# Tuning a minibinder against DprA-like DNA processing chain A

The target is DprA-like DNA processing chain A from Pseudonocardiaceae.

Target sequence: MLITGSREWTDTTVIRDALASVWHPKTILMSGKNRRGADAMCEGCWKQWGGRVDCYPAQWYVDGEYRPSAGFRRNEEMVQSAVNLGAERCLAFIVDGSPGATHAAELARAKGIWTTFYRATSQREPALSSQPRVPGGLSLAVPY

Starting minibinder: MDMDEFEALFTPEEREAAERVAAANPGLGFFPSFLMEEYNENIEKLEAQGGSPEEFMAAAKREFLEYVEENQ

Structure prediction before any mutation:
Amino acid sequence: MLITGSREWTDTTVIRDALASVWHPKTILMSGKNRRGADAMCEGCWKQWGGRVDCYPAQWYVDGEYRPSAGFRRNEEMVQSAVNLGAERCLAFIVDGSPGATHAAELARAKGIWTTFYRATSQREPALSSQPRVPGGLSLAVPY
Amino acid sequence: MDMDEFEALFTPEEREAAERVAAANPGLGFFPSFLMEEYNENIEKLEAQGGSPEEFMAAAKREFLEYVEENQ
């Protein structure tokens, strides 16, 4: 099963309850291995229960050069691996509609993985100020 | 970086190519927002290492166009 989530996620109870709802000792958790937020919490909880975690770290540097899109490409690889392995669920933990977590979750859903969204609002400001803007002509709107 | 700054990096022809690829690749629409999130997370560190916002934007444009080209 796949998890994705915002670096700003803080509510460990939501994480634990969501993971408990899909727990099985032989189920492998697929994570992007972010050092903080939902990825770190999910990995920690699953490992504490004795579960296996398979990580998909991004290659942020290639030949010493920073690659700002590395996480985007990692999300595509991770979701494709989840499809290839027959993953039955995706759990997404999203703060203020954060683009990184939303990207992975929407890609998983578009490829047919049953995806459940858990949402939170940051304590600083309402999500409206951080909402992604649709670029001219680069809309994700695919009406089906 | 904001969406207006990102869009200003591209010619009309480059944006039309991206639109064609976006129709076949549902995730592409998240690419600009993803890059803004990375900018906000990392720009202070990158500037401390001698990088600049202009260099980040150039890298972001290059990588966006590489992605578009790979998916044509």
């Amino acid at each position: 099963m796949l998890i994705t989530g915002s670096r700003e996620w803080t509510d460990t109870t939501v994480i634990r309850d969501a993971l408990a709802s899909v727990w099985h000792p032989k189920t492998i958790l697929m994570s992007g291995k972010n050092r903080r937020g939902a990825d770190a919490m999910c990995e920690g909880c699953w490992k504490q229960w004795g579960g296996r975690v398979d990580c998909y770290p991004a290659q942020w540097y290639v030949d010493g050069e920073y690659r700002p899109s590395a996480g985007f490409r990692r999300n595509e690889e991770m979701v494709q691996s989840a499809v290839n392995l027959g993953a039955e669920r995706c759990l997404a933990f999203i703060v203020d509609g954060s683009p990184g977590a939303t990207h992975a979750a929407e890609l998983a859903r578009a490829k047919g993985i049953w995806t459940t969204f858990y949402r939170a609002t940051s304590q600083r400001e309402p999500a409206l100020s951080s909402q992604p803007r649709v670029p001219g002509g680069l809309s994700l709107a695919v009406p089906y | 970086m904001d969406m207006d700054e990102f869009e200003a990096l591209f010619t009309p022809e480059e944006r039309e190519a991206a639109e064609r690829v976006a129709a076949a690749n549902p995730g592409l629409g998240f690419f600009p927002s993803f890059l803004m999130e990375e900018y906000n997370e990392n720009i202070e560190k990158l500037e401390a290492q001698g990088g600049s916002p202009e260099e980040f934007m150039a890298a972001a444009k290059r990588e966006f166009l590489e992605y578009v080209e790979e998916n044509q």

Every structure and binding outcome here is computed rather than measured.

## Trial 1: N42S

Q: What does shortening a polar side chain on the binder's third helix do?

A: N42S leaves predicted binding about the same, so the starting design remains the current lead. Asparagine hydrogen-bonds to target Y66, which serine hardly reaches. That bond appears dispensable.

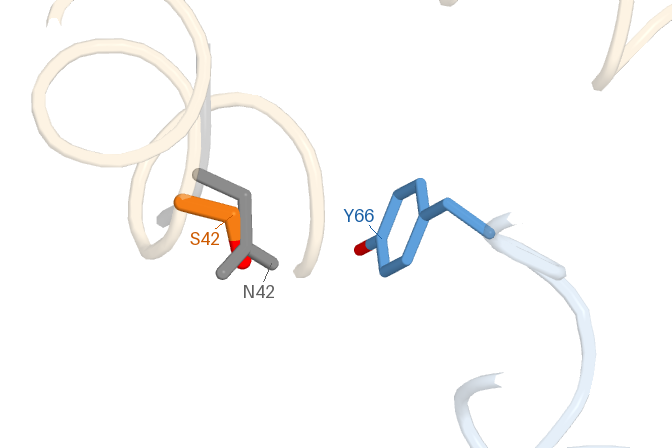
N42S beside target Y66, with the old side chain gray, the new one orange and target residues blue. Throughout, dashed lines are the polar contacts of just the one model drawn; some don't hold up in repeat predictions, and the text doesn't count them.

## Trial 2: N40R/E41F

Q: What about arginine and phenylalanine side by side on helix 3?

A: N40R/E41F is predicted to improve binding and becomes the current lead. Binder N40 has no steady partner, whereas arginine forms a salt bridge with target E8, despite lying near the positive R124. Phenylalanine gives up glutamate's salt bridge to target R36, but removes a negative charge beside E8 and rests against R7 and E8.

Elsewhere, binder D4 and E7 pair with target R133, and binder F10 meets target P135. Better charge matching around E8 may explain the gain, though neither substitution is tested alone.

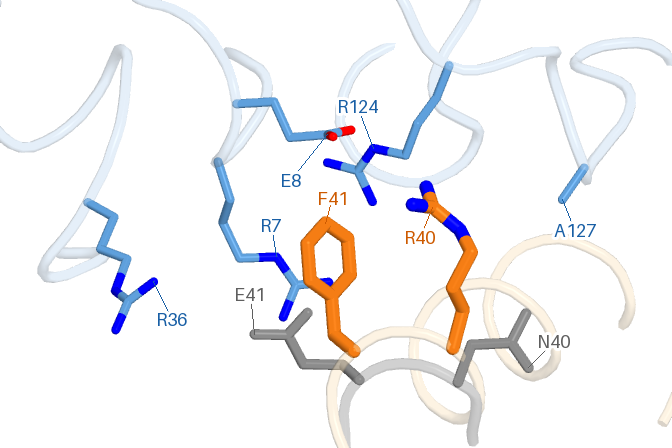
N40R/E41F with target R7, E8, R36 and R124.

## Trial 3: R40Y

Q: How does tyrosine compare with the new arginine?

A: R40Y comes out level in the prediction, and R40 stays. Tyrosine trades the salt bridge with target E8 for a hydrogen bond and close contact with target R124, removing a pairing of like charges. These effects may cancel.

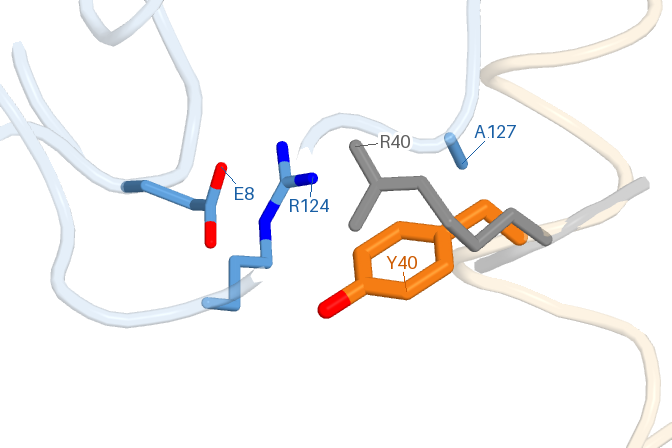
R40Y with target E8, R124 and A127.

## Trial 4: F64L

Q: What if leucine replaces an aromatic ring on helix 4?

A: F64L makes little difference to predicted binding and is not kept. Position 64 loses target P135, as do binder E7 and F10, and E7's salt bridge to target R133 disappears. Binder P32 picks up target L138. The lost contacts seem secondary or replaceable.

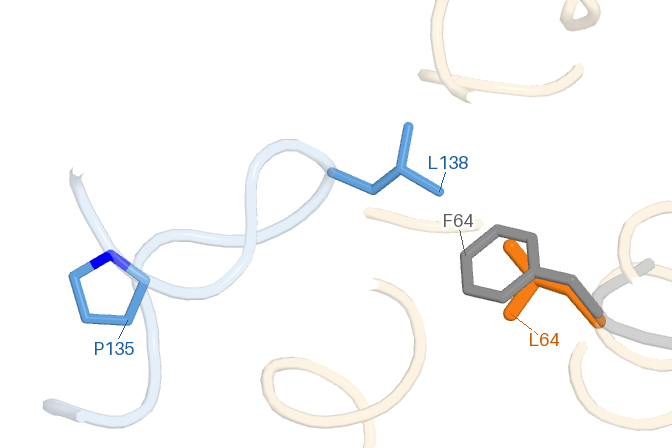
F64L with target P135 and L138.

## Trial 5: M3Q

Q: What does a more polar residue do on helix 1?

A: With M3Q, predicted binding holds steady and the current lead stands. Methionine's contact with target R133 goes, as does one between binder F34 and target S69. Neither appears to contribute much.

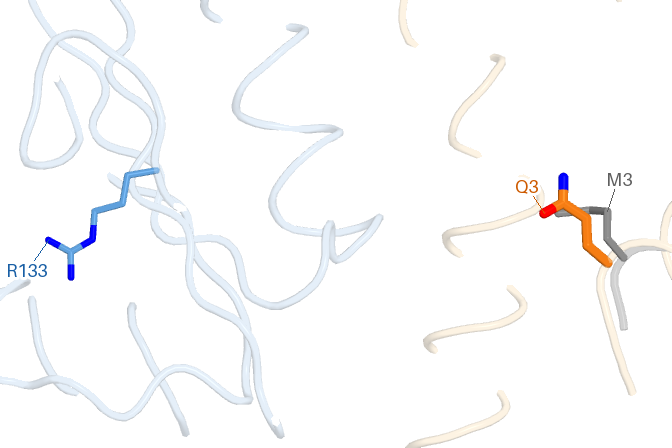
M3Q with target R133.

## Trial 6: F31M

Q: How does a flexible chain fare in place of a ring on helix 3?

A: F31M comes out ahead in the prediction and is carried forward. Phenylalanine touches target S69 and F72, while methionine touches only F72. It may fit that ring more comfortably, but the contacts alone do not explain the gain.

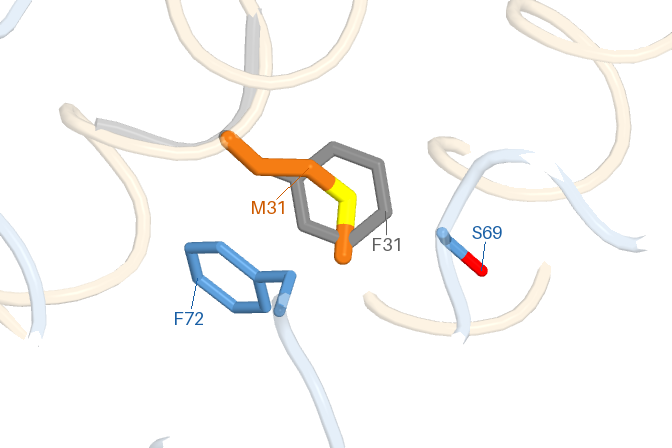
F31M with target S69 and F72.

## Trial 7: F34Q

Q: What happens when position 34, a helical turn along, becomes polar?

A: F34Q is predicted to impair binding severely and is dropped. Phenylalanine lies against target G71, F72 and G100, while the variant cannot be placed with confidence. Glycines leave backbone exposed for a nonpolar group to cover, and glutamine's amide probably suits that surface poorly.

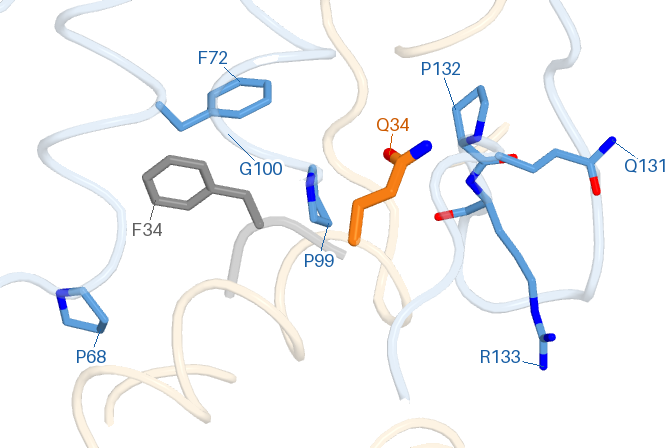
F34Q overlaid on the earlier design's pose, near target F72, P99 and G100.

## Trial 8: E37R

Q: What does reversing a charge on helix 3 do?

A: E37R falls far behind in the prediction, so glutamate stays. It hydrogen-bonds to target S98 and the backbone of G100, and leans on P99. The variant has no reliable pose. Arginine is longer and its side chain donates hydrogen bonds instead of accepting them, a likely mismatch for this loop.

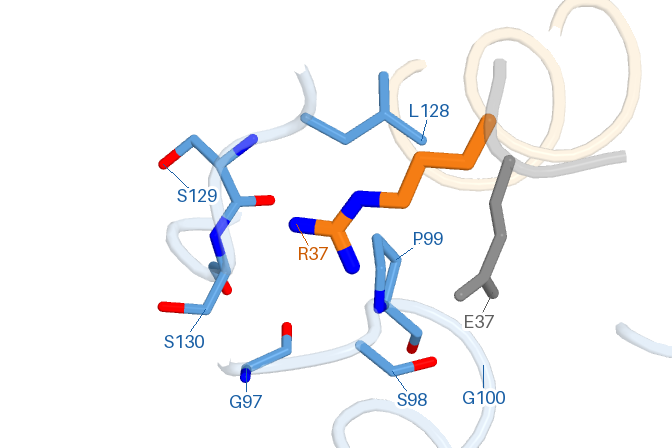
E37R overlaid on the earlier design's pose, near target S98, P99 and G100.

## Trial 9: P32I/F34W

Q: What about isoleucine and a larger ring on helix 3?

A: P32I/F34W is predicted to impair binding greatly and is discarded. Proline only grazes target residues 133 to 135, and isoleucine finds no steady partner. Tryptophan keeps phenylalanine's contacts, adding target W60 and a hydrogen bond to the P68 backbone. However, binder D4, E7 and F10 lose their links to target R133 and P135. The ring may be too bulky, or replacing proline may alter the helix.

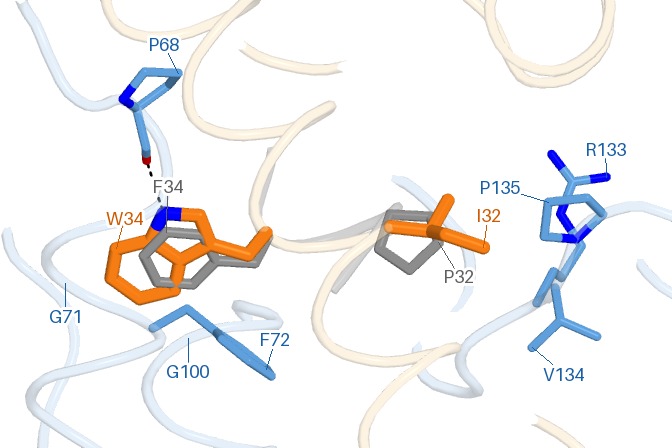
P32I/F34W with target P68, G71, F72, G100 and R133.

## Trial 10: F30L

Q: How does leucine compare with phenylalanine early in helix 3?

A: F30L comes out behind in the prediction, and F30 stays. The ring spans target T102, H103, E106 and P132, while leucine reaches only H103. A salt bridge from binder R62 to target E65 also goes. Reduced coverage of the target helix is a plausible cause.

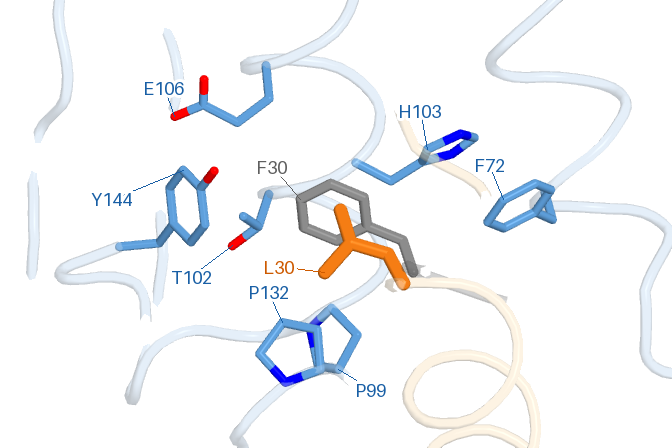
F30L with target T102, H103, E106 and P132.

## Trial 11: F10D/F41P

Q: What if aspartate enters a binder loop and proline enters helix 3?

A: F10D/F41P is predicted to impair binding sharply and is set aside. The original rings touch target P135 and the R7/E8 pair, respectively, and the variant's placement is uncertain. Proline may disrupt the helix, though its effect cannot be separated from aspartate's.

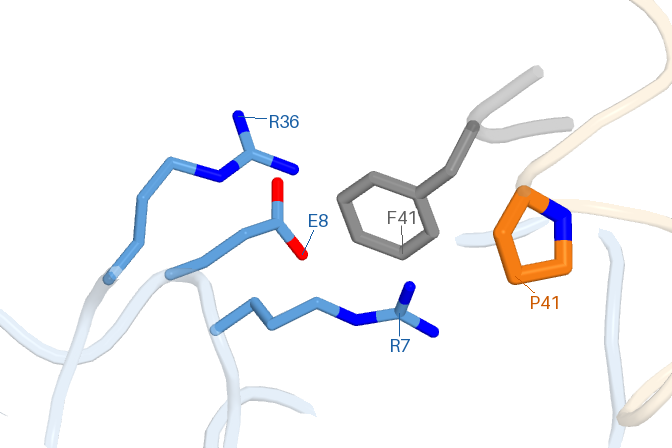
F41P overlaid on the earlier design's pose, near target R7, E8 and R36.

## Trial 12: A22S/E63W

Q: How do serine on helix 2 and tryptophan on helix 4 fare?

A: The prediction puts A22S/E63W far behind the current lead. Binder A22 merely brushes target V134 and L140. Binder E63, however, nestles against target residues 67 to 69, forming a salt bridge with R67 and hydrogen bonds to the side chain and backbone of S69. No dependable pose emerges for the variant, and losing that network is the likelier cause.

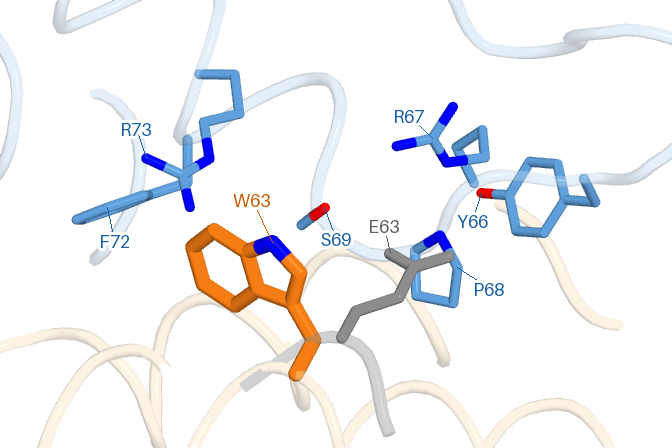
E63W with target R67, P68 and S69.

## Trial 13: F34H/F41Y

Q: What if two rings on helix 3 stay aromatic but become more polar?

A: F34H/F41Y comes out far behind in the prediction and is not kept. Binder F34 covers target G71, F72 and G100, and binder F41 meets target R7 and E8. The variant cannot be positioned reliably. As with F34Q, polarity at 34 may be responsible, although tyrosine could contribute.

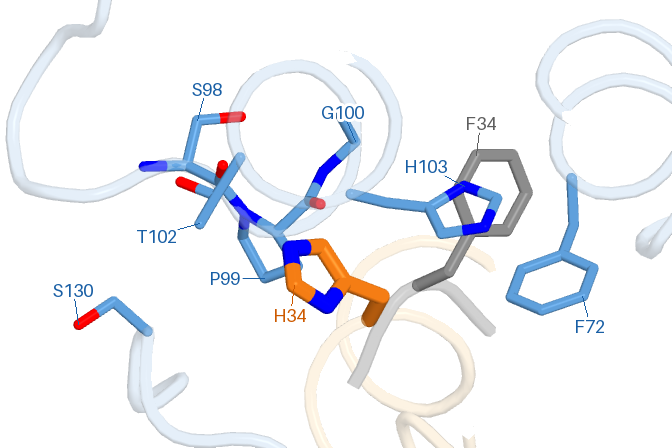
F34H overlaid on the earlier design's pose, near target F72, P99 and G100.

## Trial 14: F64W

Q: What does enlarging the ring at position 64 do?

A: F64W is predicted to impair binding, so F64 remains. Both rings touch target P135, and binder M31 gains a contact with target S69. These contacts do not account for the decline.

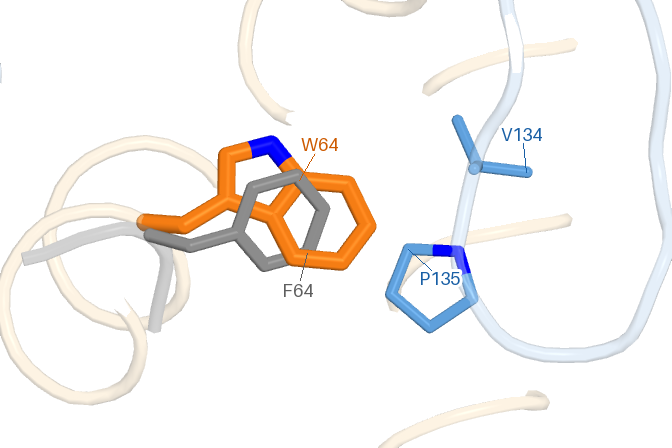
F64W with target V134 and P135.

## Trial 15: G29S/A59K

Q: What about serine on helix 3 with lysine on helix 4?

A: G29S/A59K is predicted to improve binding and becomes the current lead. Serine loses glycine's backbone hydrogen bond to target R133 and only skims L140. Lysine keeps alanine's contact with target P68, adding a salt bridge to E65 and a hydrogen bond to the Y66 backbone.

Binder E38 also gains target P68, while binder R62 and E7 lose target E65 and P135, respectively. Lysine's reach and charge plausibly drive the gain, but it is not tested alone.

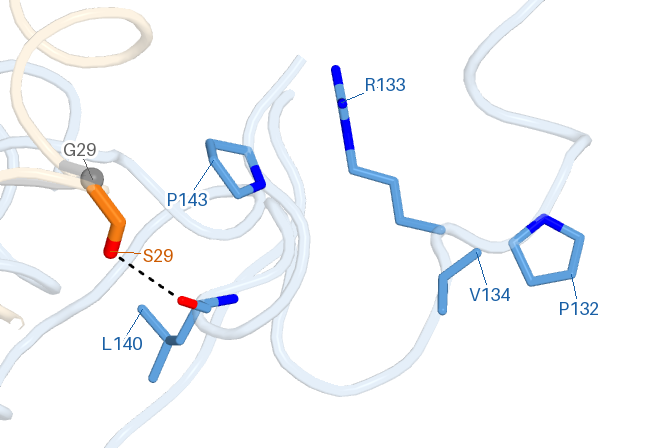
G29S with target R133 and L140.

## Trial 16: F30L/Q49R

Q: How does leucine at 30 fare alongside arginine late in helix 3?

A: F30L/Q49R comes out behind in the prediction, and neither substitution is kept. The binder shifts, with leucine holding target T102 and H103 but losing E106. Binder Q49 has no steady contact, and arginine scarcely reaches target Y61. The result echoes F30L alone.

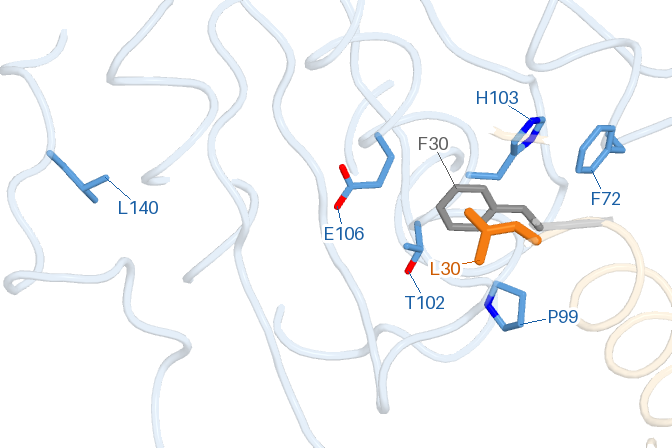
F30L with target T102, H103 and E106.

## Trial 17: G27L/K45E

Q: What do added bulk and a charge reversal do on helix 3?

A: G27L/K45E is predicted to impair binding, so the current lead stands. Leucine settles against target E106 and L107, where glycine makes little contact. Neither residue at 45 steadily engages the target. Binder F34 gains target S69, but binder E37 loses a salt bridge to target R7, which may outweigh the added contacts.

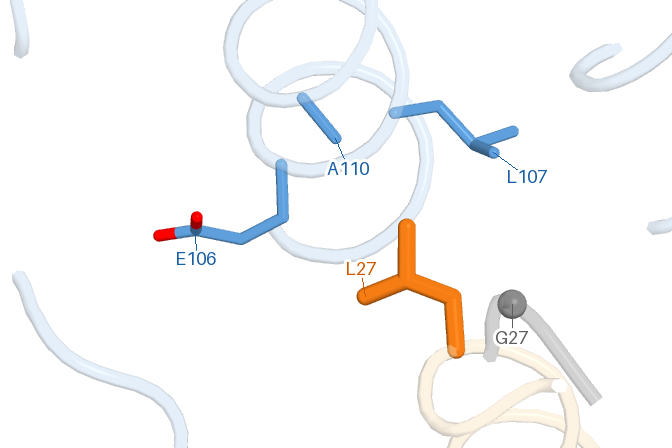
G27L with target E106, L107 and A110.

## Trial 18: E7W/F34V

Q: What about tryptophan on helix 1 with valine at 34?

A: E7W/F34V roughly ties with the current lead in the prediction and is not adopted. Position 7 has no steady contact before or after. The pose shifts, and valine touches target F72 and P99 instead of G71, F72 and G100. A smaller nonpolar residue seems tolerable here, at least in this pairing.

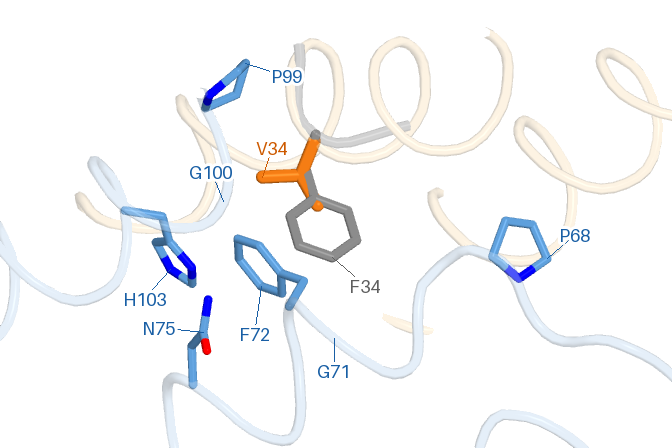
F34V with target G71, F72, P99 and G100.

## What the target wants

The best design carries G29S/F31M/N40R/E41F/A59K. It comes out far ahead of the start in the prediction, with a confidently modelled interface.

Final sequence: MDMDEFEALFTPEEREAAERVAAANPGLSFMPSFLMEEYRFNIEKLEAQGGSPEEFMAKAKREFLEYVEENQ

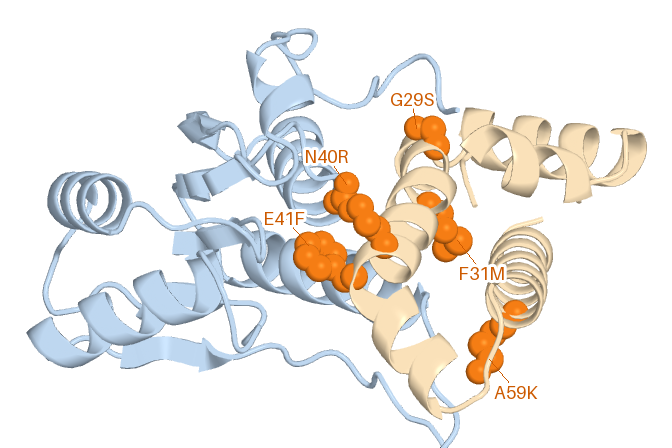
The final complex, with the target pale blue, the binder pale orange and side chains that differ from the start as orange spheres.

The predictions favor an interface built on binder helices 3 and 4. Its nonpolar center has phenylalanine at 30 across target T102, H103 and E106, and methionine at 31 against target F72. Position 34 appears to need a nonpolar side chain no larger than phenylalanine.

Around that center, they favor glutamate at 37 for the target's S98 to G100 stretch and, probably, glutamate at 63 for R67 and S69. Lysine at 59 complements target E65, and phenylalanine at 41 lies against target R7 and E8, though both arrive in paired substitutions. Position 40 accepts arginine or tyrosine.

The predictions argue against polarity at 34, arginine at 37, leucine at 30 and tryptophan at 64, and less certainly against proline at 41 and tryptophan at 34 or 63. Extra contacts alone do not ensure better predicted binding: the size and chemistry of each side chain appear to matter more.